The target is ribosome-associated translation inhibitor RaiA, from a candidate division WOR-3 bacterium.

Target sequence: MELTITGRHFEVTPHLREYVEKKIKKITRYDHQILEGEIILFQDRAFDVAEGKIHSGHFLVTAIGHGKDMYEAVNDLTDKIIVQLEKHREKAQARRRHAHPEKPGQ

Starting nanobody, numbered sequentially along the chain: QVQLVESGGGLAQAGGSLRLSCAASGRTLSTLLMAWFRQPPGKEREFVAAGLGGFSFPYYADSVKGRFTISRDNAKNTVYLQMNSLKPEDTAVYYCAADDAIVLFDDEYIDYWGQGTQVTVSS

The two are predicted to dock like this:
Amino acid sequence: MELTITGRHFEVTPHLREYVEKKIKKITRYDHQILEGEIILFQDRAFDVAEGKIHSGHFLVTAIGHGKDMYEAVNDLTDKIIVQLEKHREKAQARRRHAHPEKPGQ
Amino acid sequence: QVQLVESGGGLAQAGGSLRLSCAASGRTLSTLLMAWFRQPPGKEREFVAAGLGGFSFPYYADSVKGRFTISRDNAKNTVYLQMNSLKPEDTAVYYCAADDAIVLFDDEYIDYWGQGTQVTVSS
């Protein structure tokens, strides 16, 4: 998996980078077809924001997390991505019984 | 929890421009992913654009790339879709959508939707 982490007007320390990498790699336990990810870290007034785009072999998930510090924002982002991955696993299982001609199951 | 109201639709001539607005309430734009979908007459709803205002990676359907631009105004908690070089095939009801996470090209699993605004492009 290729992972790009960028700070926008925000310093990404080595410890924070390692934390983000560890959290995003944990997502691969929910989808083994993840190819690449792009993560942007920035601050917006009173909170820290982690924006992510995760490319799986089947679809592209984009999500946003926030918190009072960047570790909390990354946790929030990771949780939201996992929810979408689980929903799409359930949808893929339903599509096996019920093919959709215009979606990935076509 | 989140309410979305579209405006700015109407009648345009081919080659013209329109700007759609989506006013959000209940949450700030900095905590939401925003997307535009459209439903052409007699067709299924299709993806147009997605992004977070300001610092997002905007994403566009191939059919609108280079002609449409998504943007935001945080002070008004409003997302815009600037539509340039309009074509008759752009005729559709345009919907604003929002969630914490969006799968591109997929209108399922999106929690919040506006009621839609009609765009009609005449030749």
């Amino acid at each position: 998996m290729e992972l790009t982490i960028t700070g926008r007007h925000f310093e990404v320390t080595p410890h924070l980078r390692e934390y983000v990498e560890k959290k995003i790699k944990k997502i691969t336990r929910y989808d083994h077809q993840i190819l690449e990810g792009e993560i942007i870290l920035f601050q917006d007034r009173a909170f820290d924001v982690a924006e992510g785009k995760i490319h799986s072999g089947h679809f592209l998930v984009t999500a946003i997390g926030h918190g009072k510090d960047m570790y909390e924002a990354v946790n929030d982002l990771t949780d939201k991505i996992i929810v979408q991955l689980e929903k799409h696993r359930e949808k893929a299982q339903a599509r096996r019984r019920h093919a959709h001609p215009e979606k990935p199951g076509q | 929890q989140v309410q979305l109201v579209e405006s700015g639709g109407g009648l345009a001539q081919a080659g013209g421009s329109l700007r759609l607005s989506c006013a959000a309430s209940g949450r700030t734009l900095s905590t939401l992913l925003m997307a535009w979908f459209r439903q052409p007459p007699g067709k299924e709803r299709e993806f147009v654009a997605a992004g977070l205002g300001g610092f997002s990676f905007p994403y566009y359907a191939d059919s609108v790339k280079g002609r449409f631009t998504i943007s935001r105004d945080n002070a008004k908690n409003t997302v815009y879709l600037q539509m340039n070089s309009l074509k008759p095939e752009d005729t559709a009801v345009y919907y604003c959508a929002a969630d914490d996470a969006i799968v591109l090209f997929d209108d399922e699993y999106i929690d919040y939707w506006g009621q839609g605004t009609q765009v009609t492009v005449s030749s």

Every structure and binding outcome here comes from computation, not from experiment.

The first variant changed the nanobody's Leu33 to Ile, Leu52 to Thr and Tyr109 to Phe. Leu33 had rested on target Thr62, Ala63 and Ile64, Leu52 on target Glu51, and Tyr109 on the helix residues Lys87 and His88. Computed binding went up, and all three mutations were kept. Ile33 held the same contacts, while Thr52 hydrogen-bonded to Glu51, plausibly suiting that carboxylate better than leucine had. Phe109 added contact with target Lys91 and a backbone hydrogen bond to Gln84.

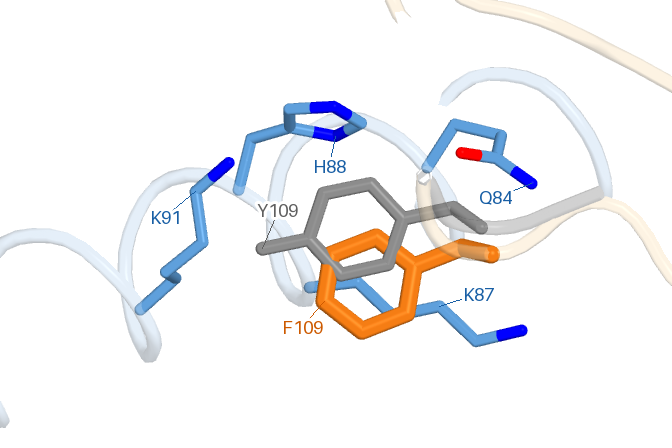
Tyr109 to Phe beside target Gln84, Lys87, His88 and Lys91, with the old side chain gray, the new one orange and target residues blue. These views use one predicted model apiece and draw its polar contacts as dashes; the description keeps to bonds found in a majority of the models.

Next came Tyr59 to Trp in CDR2, where the tyrosine lay against target Lys53 and Leu60. The score was essentially unchanged, and Tyr59 stayed. The larger ring also reached target Thr62, so there seemed to be room for it but little to gain.

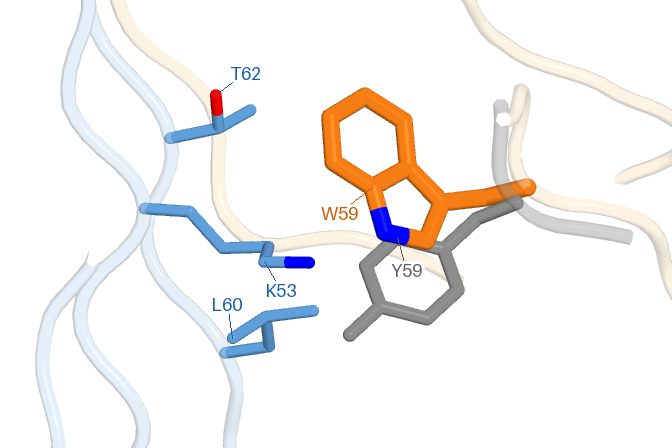
Tyr59 to Trp with target Lys53, Leu60 and Thr62.

Pro58 to Thr altered a neighboring CDR2 residue that had no stable contact with the target. The predicted effect was positive, and the mutation was carried forward. Thr58 made no steady contact either, but nanobody Ser56 now touched target Ile40 and hydrogen-bonded to Glu51. Removing proline's backbone constraint may have let the loop settle more closely.

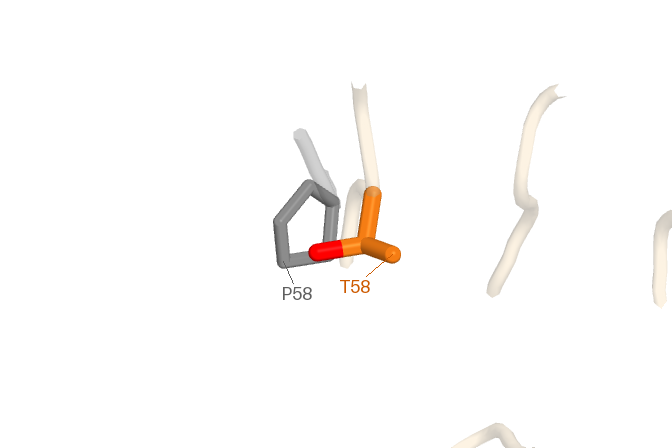
Pro58 to Thr, with no target residue near enough to be drawn.

Ile33 to Phe was paired with Thr52 to Ala. The isoleucine spanned target Thr62, Ala63 and Ile64, and the threonine hydrogen-bonded to Glu51. This variant was predicted to bind much more weakly than the best design so far. Phe33 touched only Thr62, and Ala52 had no hydroxyl to offer Glu51. A poorly fitting ring, the lost bond or both could have been responsible.

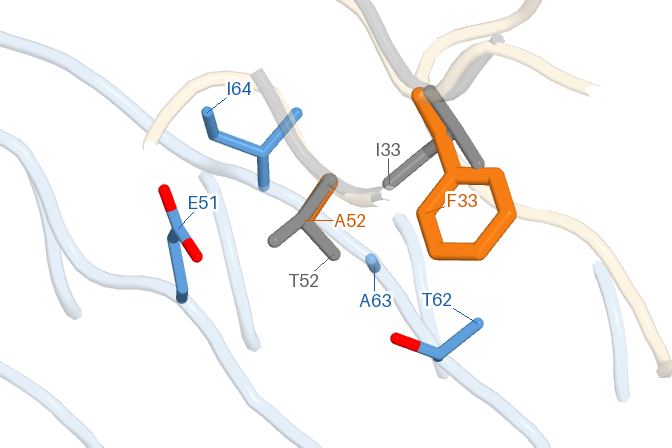
Ile33 to Phe and Thr52 to Ala with target Glu51, Thr62, Ala63 and Ile64.

In CDR3, Asp99 to Glu came with Val103 to Thr. Asp99 only grazed target Gln84, while Val103 sat against target Phe59 and His88. Computed binding held about level, and neither mutation was adopted. Glu99 found no lasting partner. Thr103, similar in shape to valine, kept its contacts and hydrogen-bonded to Gln84 and His88, but other nanobody residues lost their bonds to those same partners, perhaps canceling the gain.

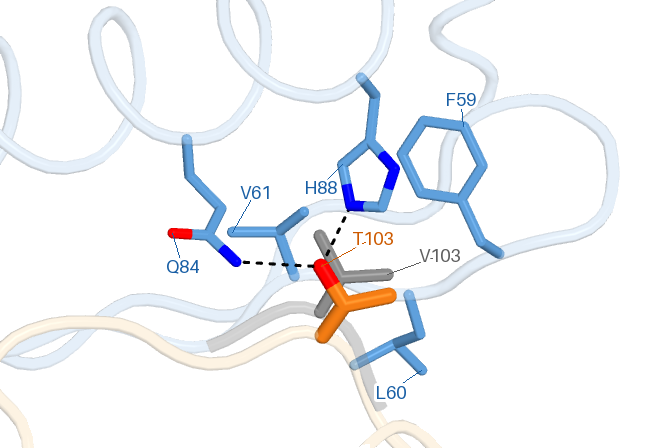
Val103 to Thr with target Phe59, Gln84 and His88.

Another variant combined Phe55 to Glu, Ile102 to Ala and Glu108 to Asp. Phe55 brushed target Glu51, Ile102 met target Thr62 through both side chain and backbone, and Glu108 formed a salt bridge with Lys91. The combination was inferior by the score. Glu55 remained peripheral, Asp108 kept the salt bridge, and Ala102 retained only the backbone bond. Nanobody Asp106 also lost a hydrogen bond to target His88, but the contacts did not single out a cause.

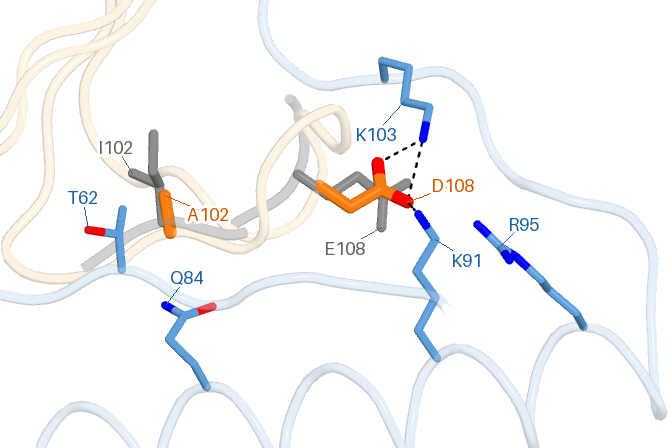
Ile102 to Ala and Glu108 to Asp with target Thr62, Gln84 and Lys91.

Ser30 to Asp, Val103 to Arg and Leu104 to Asn were tried together. Ser30 in CDR1 hydrogen-bonded to target Asp44, Val103 touched Phe59 and His88, and Leu104 lay on Leu60 while pairing with its backbone. The set was expected to hurt binding. Arg103 and Asn104 each added hydrogen bonding, but Asp30 put a negative charge beside Asp44, and Asn104 gave up the hydrophobic contact with Leu60. Those costs may have outweighed the gains.

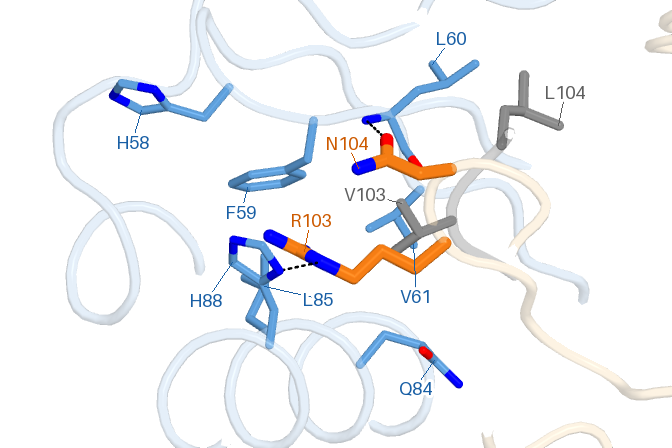
Val103 to Arg and Leu104 to Asn with target Phe59, Leu60, Val61 and His88.

The next variant carried Leu32 to Phe, Tyr59 to Trp and Ala101 to Phe. Leu32 skimmed target Ile64, Tyr59 by now hydrogen-bonded to Thr62, and Ala101 nestled between Ala63 on a target strand and Lys80 on a helix. Computed binding fell sharply. Phe32 stayed marginal, Trp59 lost the hydrogen bond, and Phe101 reached target Val61 and Ile81 while losing Lys80. Since Trp59 alone had been neutral earlier, crowding at 101 was a reasonable, though unproven, suspect.

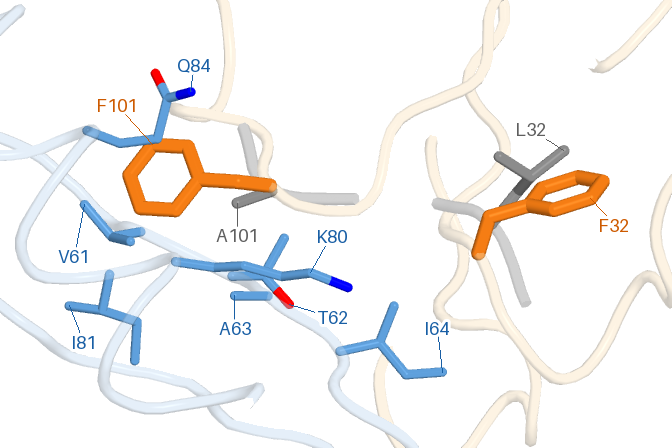
Ala101 to Phe and Leu32 to Phe with target Val61, Ala63, Ile64, Lys80, Ile81 and Gln84.

Leu32 to Ile and Tyr59 to Phe revisited the light contact with target Ile64 and the ring lying across Lys53, Leu60 and Thr62. The predicted effect was negligible, leaving the best design so far in place. Ile32 remained at the fringe, and the new phenylalanine kept the ring contacts without the hydrogen bond to Thr62. The aromatic surface apparently mattered more than the hydroxyl.

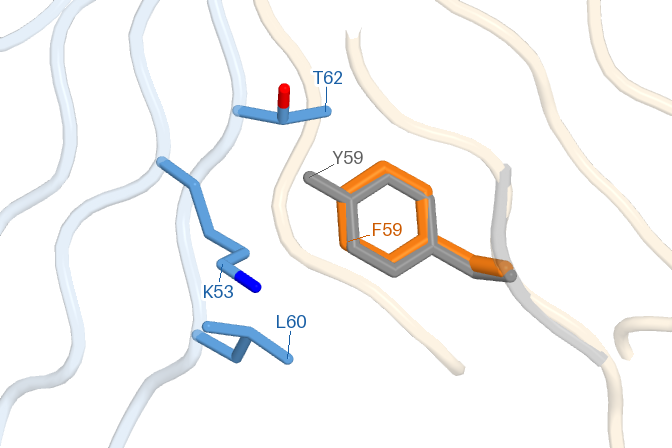
Tyr59 to Phe with target Lys53, Leu60 and Thr62.

Phe55 to Glu and Glu108 to Asp returned, this time with Ile110 to Tyr. Phe55 had only slight contact with target Glu51, Glu108 paired with Lys91, and Ile110 had no consistent partner. This variant was superior by the score and became the best design so far. Asp108 preserved the salt bridge, Glu55 lay loosely near target Arg8 and Glu51, and Tyr110 made no steady contact. Nanobody Gly54 gained a backbone hydrogen bond to Arg8, but that had also appeared in unimproved variants, so the contacts left the gain unexplained.

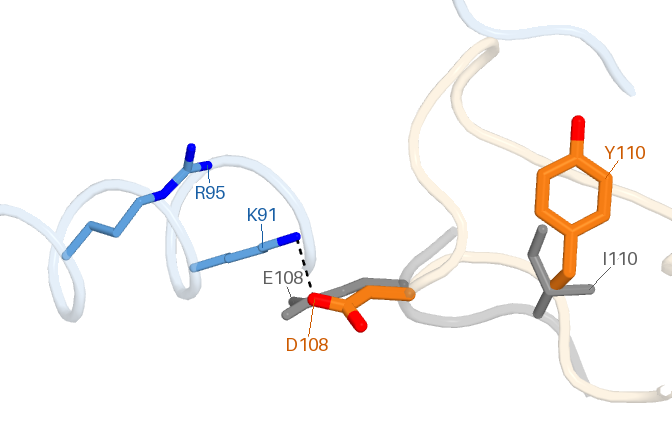
Glu108 to Asp and Ile110 to Tyr with target Lys91 and Arg95.

Gly53 to Val and Ser56 to Met both enlarged CDR2 residues. Gly53 lightly touched target Glu51 and Ile64, while Ser56 hydrogen-bonded to Arg8 and Glu51 and contacted Ile40. The predicted effect was strongly negative. Val53 met target Phe42, Met56 kept only Ile40, and nanobody Gly54 and Tyr59 lost their bonds to Arg8 and Thr62. The extra bulk and missing hydroxyl probably disrupted the loop's polar network.

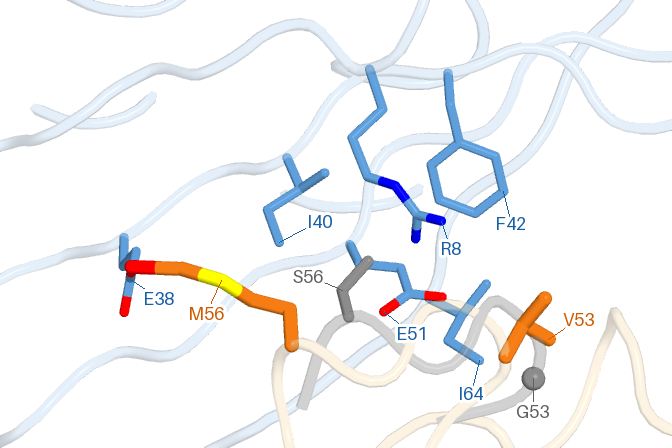
Ser56 to Met and Gly53 to Val with target Arg8, Ile40, Phe42, Glu51 and Ile64.

Thr31 to Arg, Phe57 to Gly and Phe109 to Trp spanned all three loops. Thr31 grazed target Phe47 and Ile64, Phe57 covered Glu38, Ile40, Glu51, Gly52 and Lys53, and Phe109 leaned on Lys87, His88 and Lys91. The variant was far inferior by the score. It could not be placed reliably on the target, so its contacts were unknown. Losing the broad Phe57 contact was a plausible contributor.

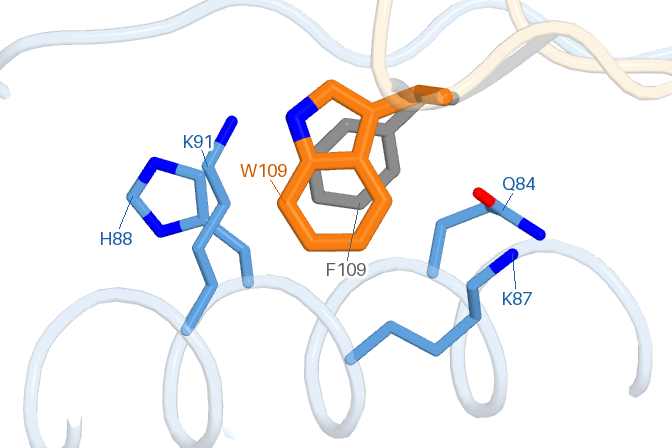
Phe109 to Trp, with the variant laid onto the earlier design's pose, beside target Gln84, Lys87, His88 and Lys91.

Gly53 to Pro was tested alone, replacing the glycine at the edge of target Glu51 and Ile64. Computed binding dropped steeply. Pro53 settled against Ile64, but nanobody Ile33, Thr52 and Tyr59 lost contact with Ile64, Glu51 and Thr62, respectively. Together with the valine variant, this suggested that the loop relied on glycine's small size or backbone freedom.

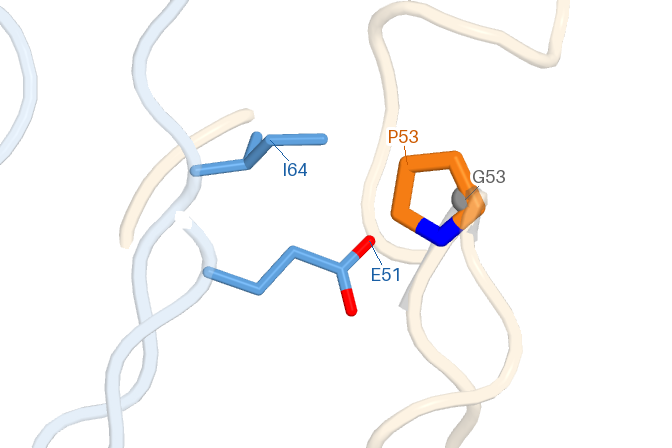
Gly53 to Pro with target Glu51 and Ile64.

Phe109 to Tyr restored the original residue against target Lys87, His88 and Lys91. The variant was predicted to bind more weakly. Tyr109 kept those contacts, added Gln84 and hydrogen-bonded to the backbone of His88, so the contacts offered no obvious explanation. Taking the hydroxyl out of water may have cost more than its bond repaid.

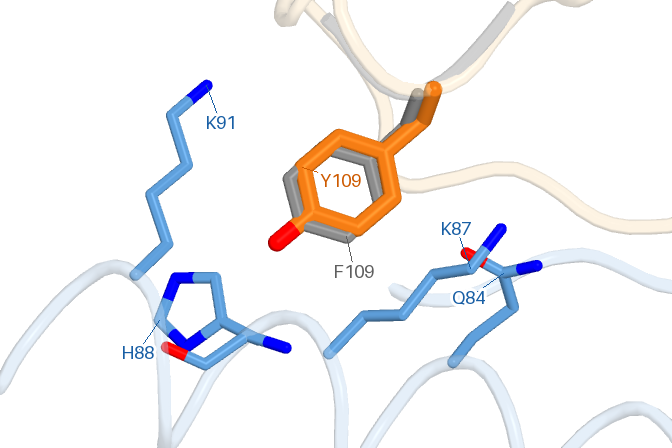
Phe109 to Tyr with target Gln84, Lys87, His88 and Lys91.

Thr52 to Val, Phe57 to Thr and Val103 to Tyr changed the hydrogen-bond partner of target Glu51, the ring over Ile40 and its neighbors, and the small residue against target Phe59 and His88. These mutations were expected to hurt badly. No dependable binding arrangement emerged, as in the other variant lacking Phe57, although the lost hydroxyl at 52 or the bulk at 103 could also have contributed.

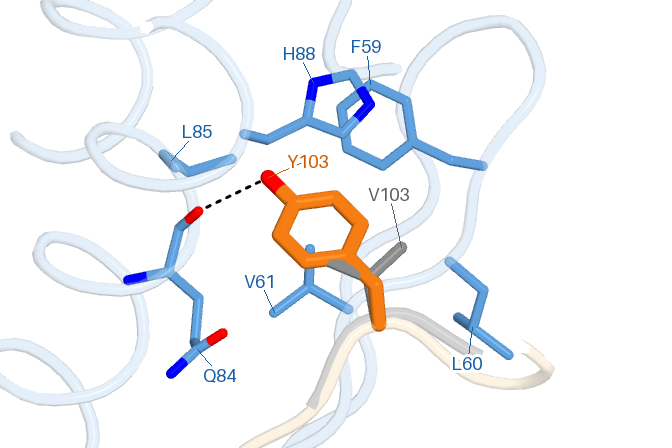
Val103 to Tyr with target Phe59, Gln84 and His88.

Ile102 to Ala was then joined by Leu104 to Val. These CDR3 residues touched target Thr62 and Leu60, respectively, and hydrogen-bonded to them backbone to backbone. The variant was predicted to bind more tightly, and both mutations were kept. The backbone bonds survived, Val104 contacted both Leu60 and Thr62, and nanobody Phe105 gained contact with Leu60. Valine favors strand conformations and may have covered the surface that Ala102 vacated, which could explain why Ala102 fared better in this company.

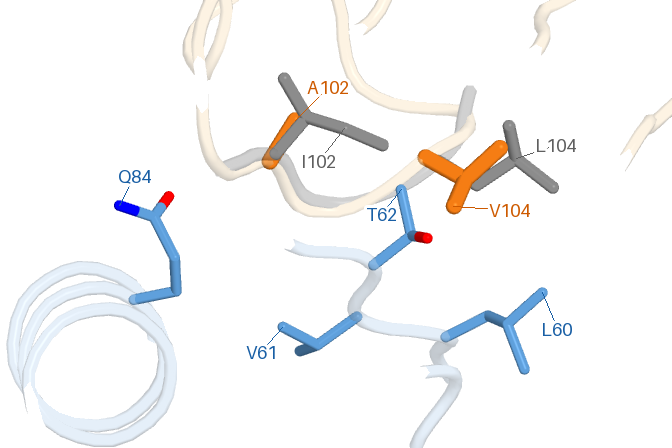
Ile102 to Ala and Leu104 to Val with target Leu60, Val61, Thr62 and Gln84.

That variant was the best overall, far superior to the starting nanobody by the score, with a confidently modeled interface.

Final sequence: QVQLVESGGGLAQAGGSLRLSCAASGRTLSTLIMAWFRQPPGKEREFVAAGTGGESFTYYADSVKGRFTISRDNAKNTVYLQMNSLKPEDTAVYYCAADDAAVVFDDDFYDYWGQGTQVTVSS

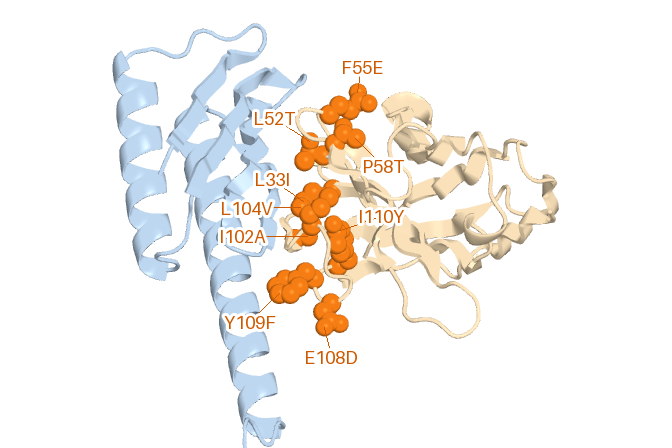
The final complex, with the target pale blue, the nanobody pale orange and side chains that differ from the start as orange spheres.

The predictions favor a CDR3 that runs along the target's strand, with nanobody positions 100, 102 and 104 bonding to the backbone of Ile64, Thr62 and Leu60. Compact side chains suit positions 101 to 104. Against the helix, the favored design pairs acidic residues with lysines, Asp100 with target Lys80 and Asp106 and Asp108 with Lys91, and prefers Phe to Tyr at 109.

On the target's sheet, the predictions favor nanobody Ile33 over Thr62 and Ile64, small hydroxyl side chains at 52 and 56 for Glu51, glycine at 53, Phe57 over Ile40, an aromatic ring at 59, and Thr rather than Pro at 58. They argue against proline at 53 and, less directly because these came in combinations, against removing the ring at 57, adding bulk at 33, 53 or 101, and placing an acid beside target Asp44.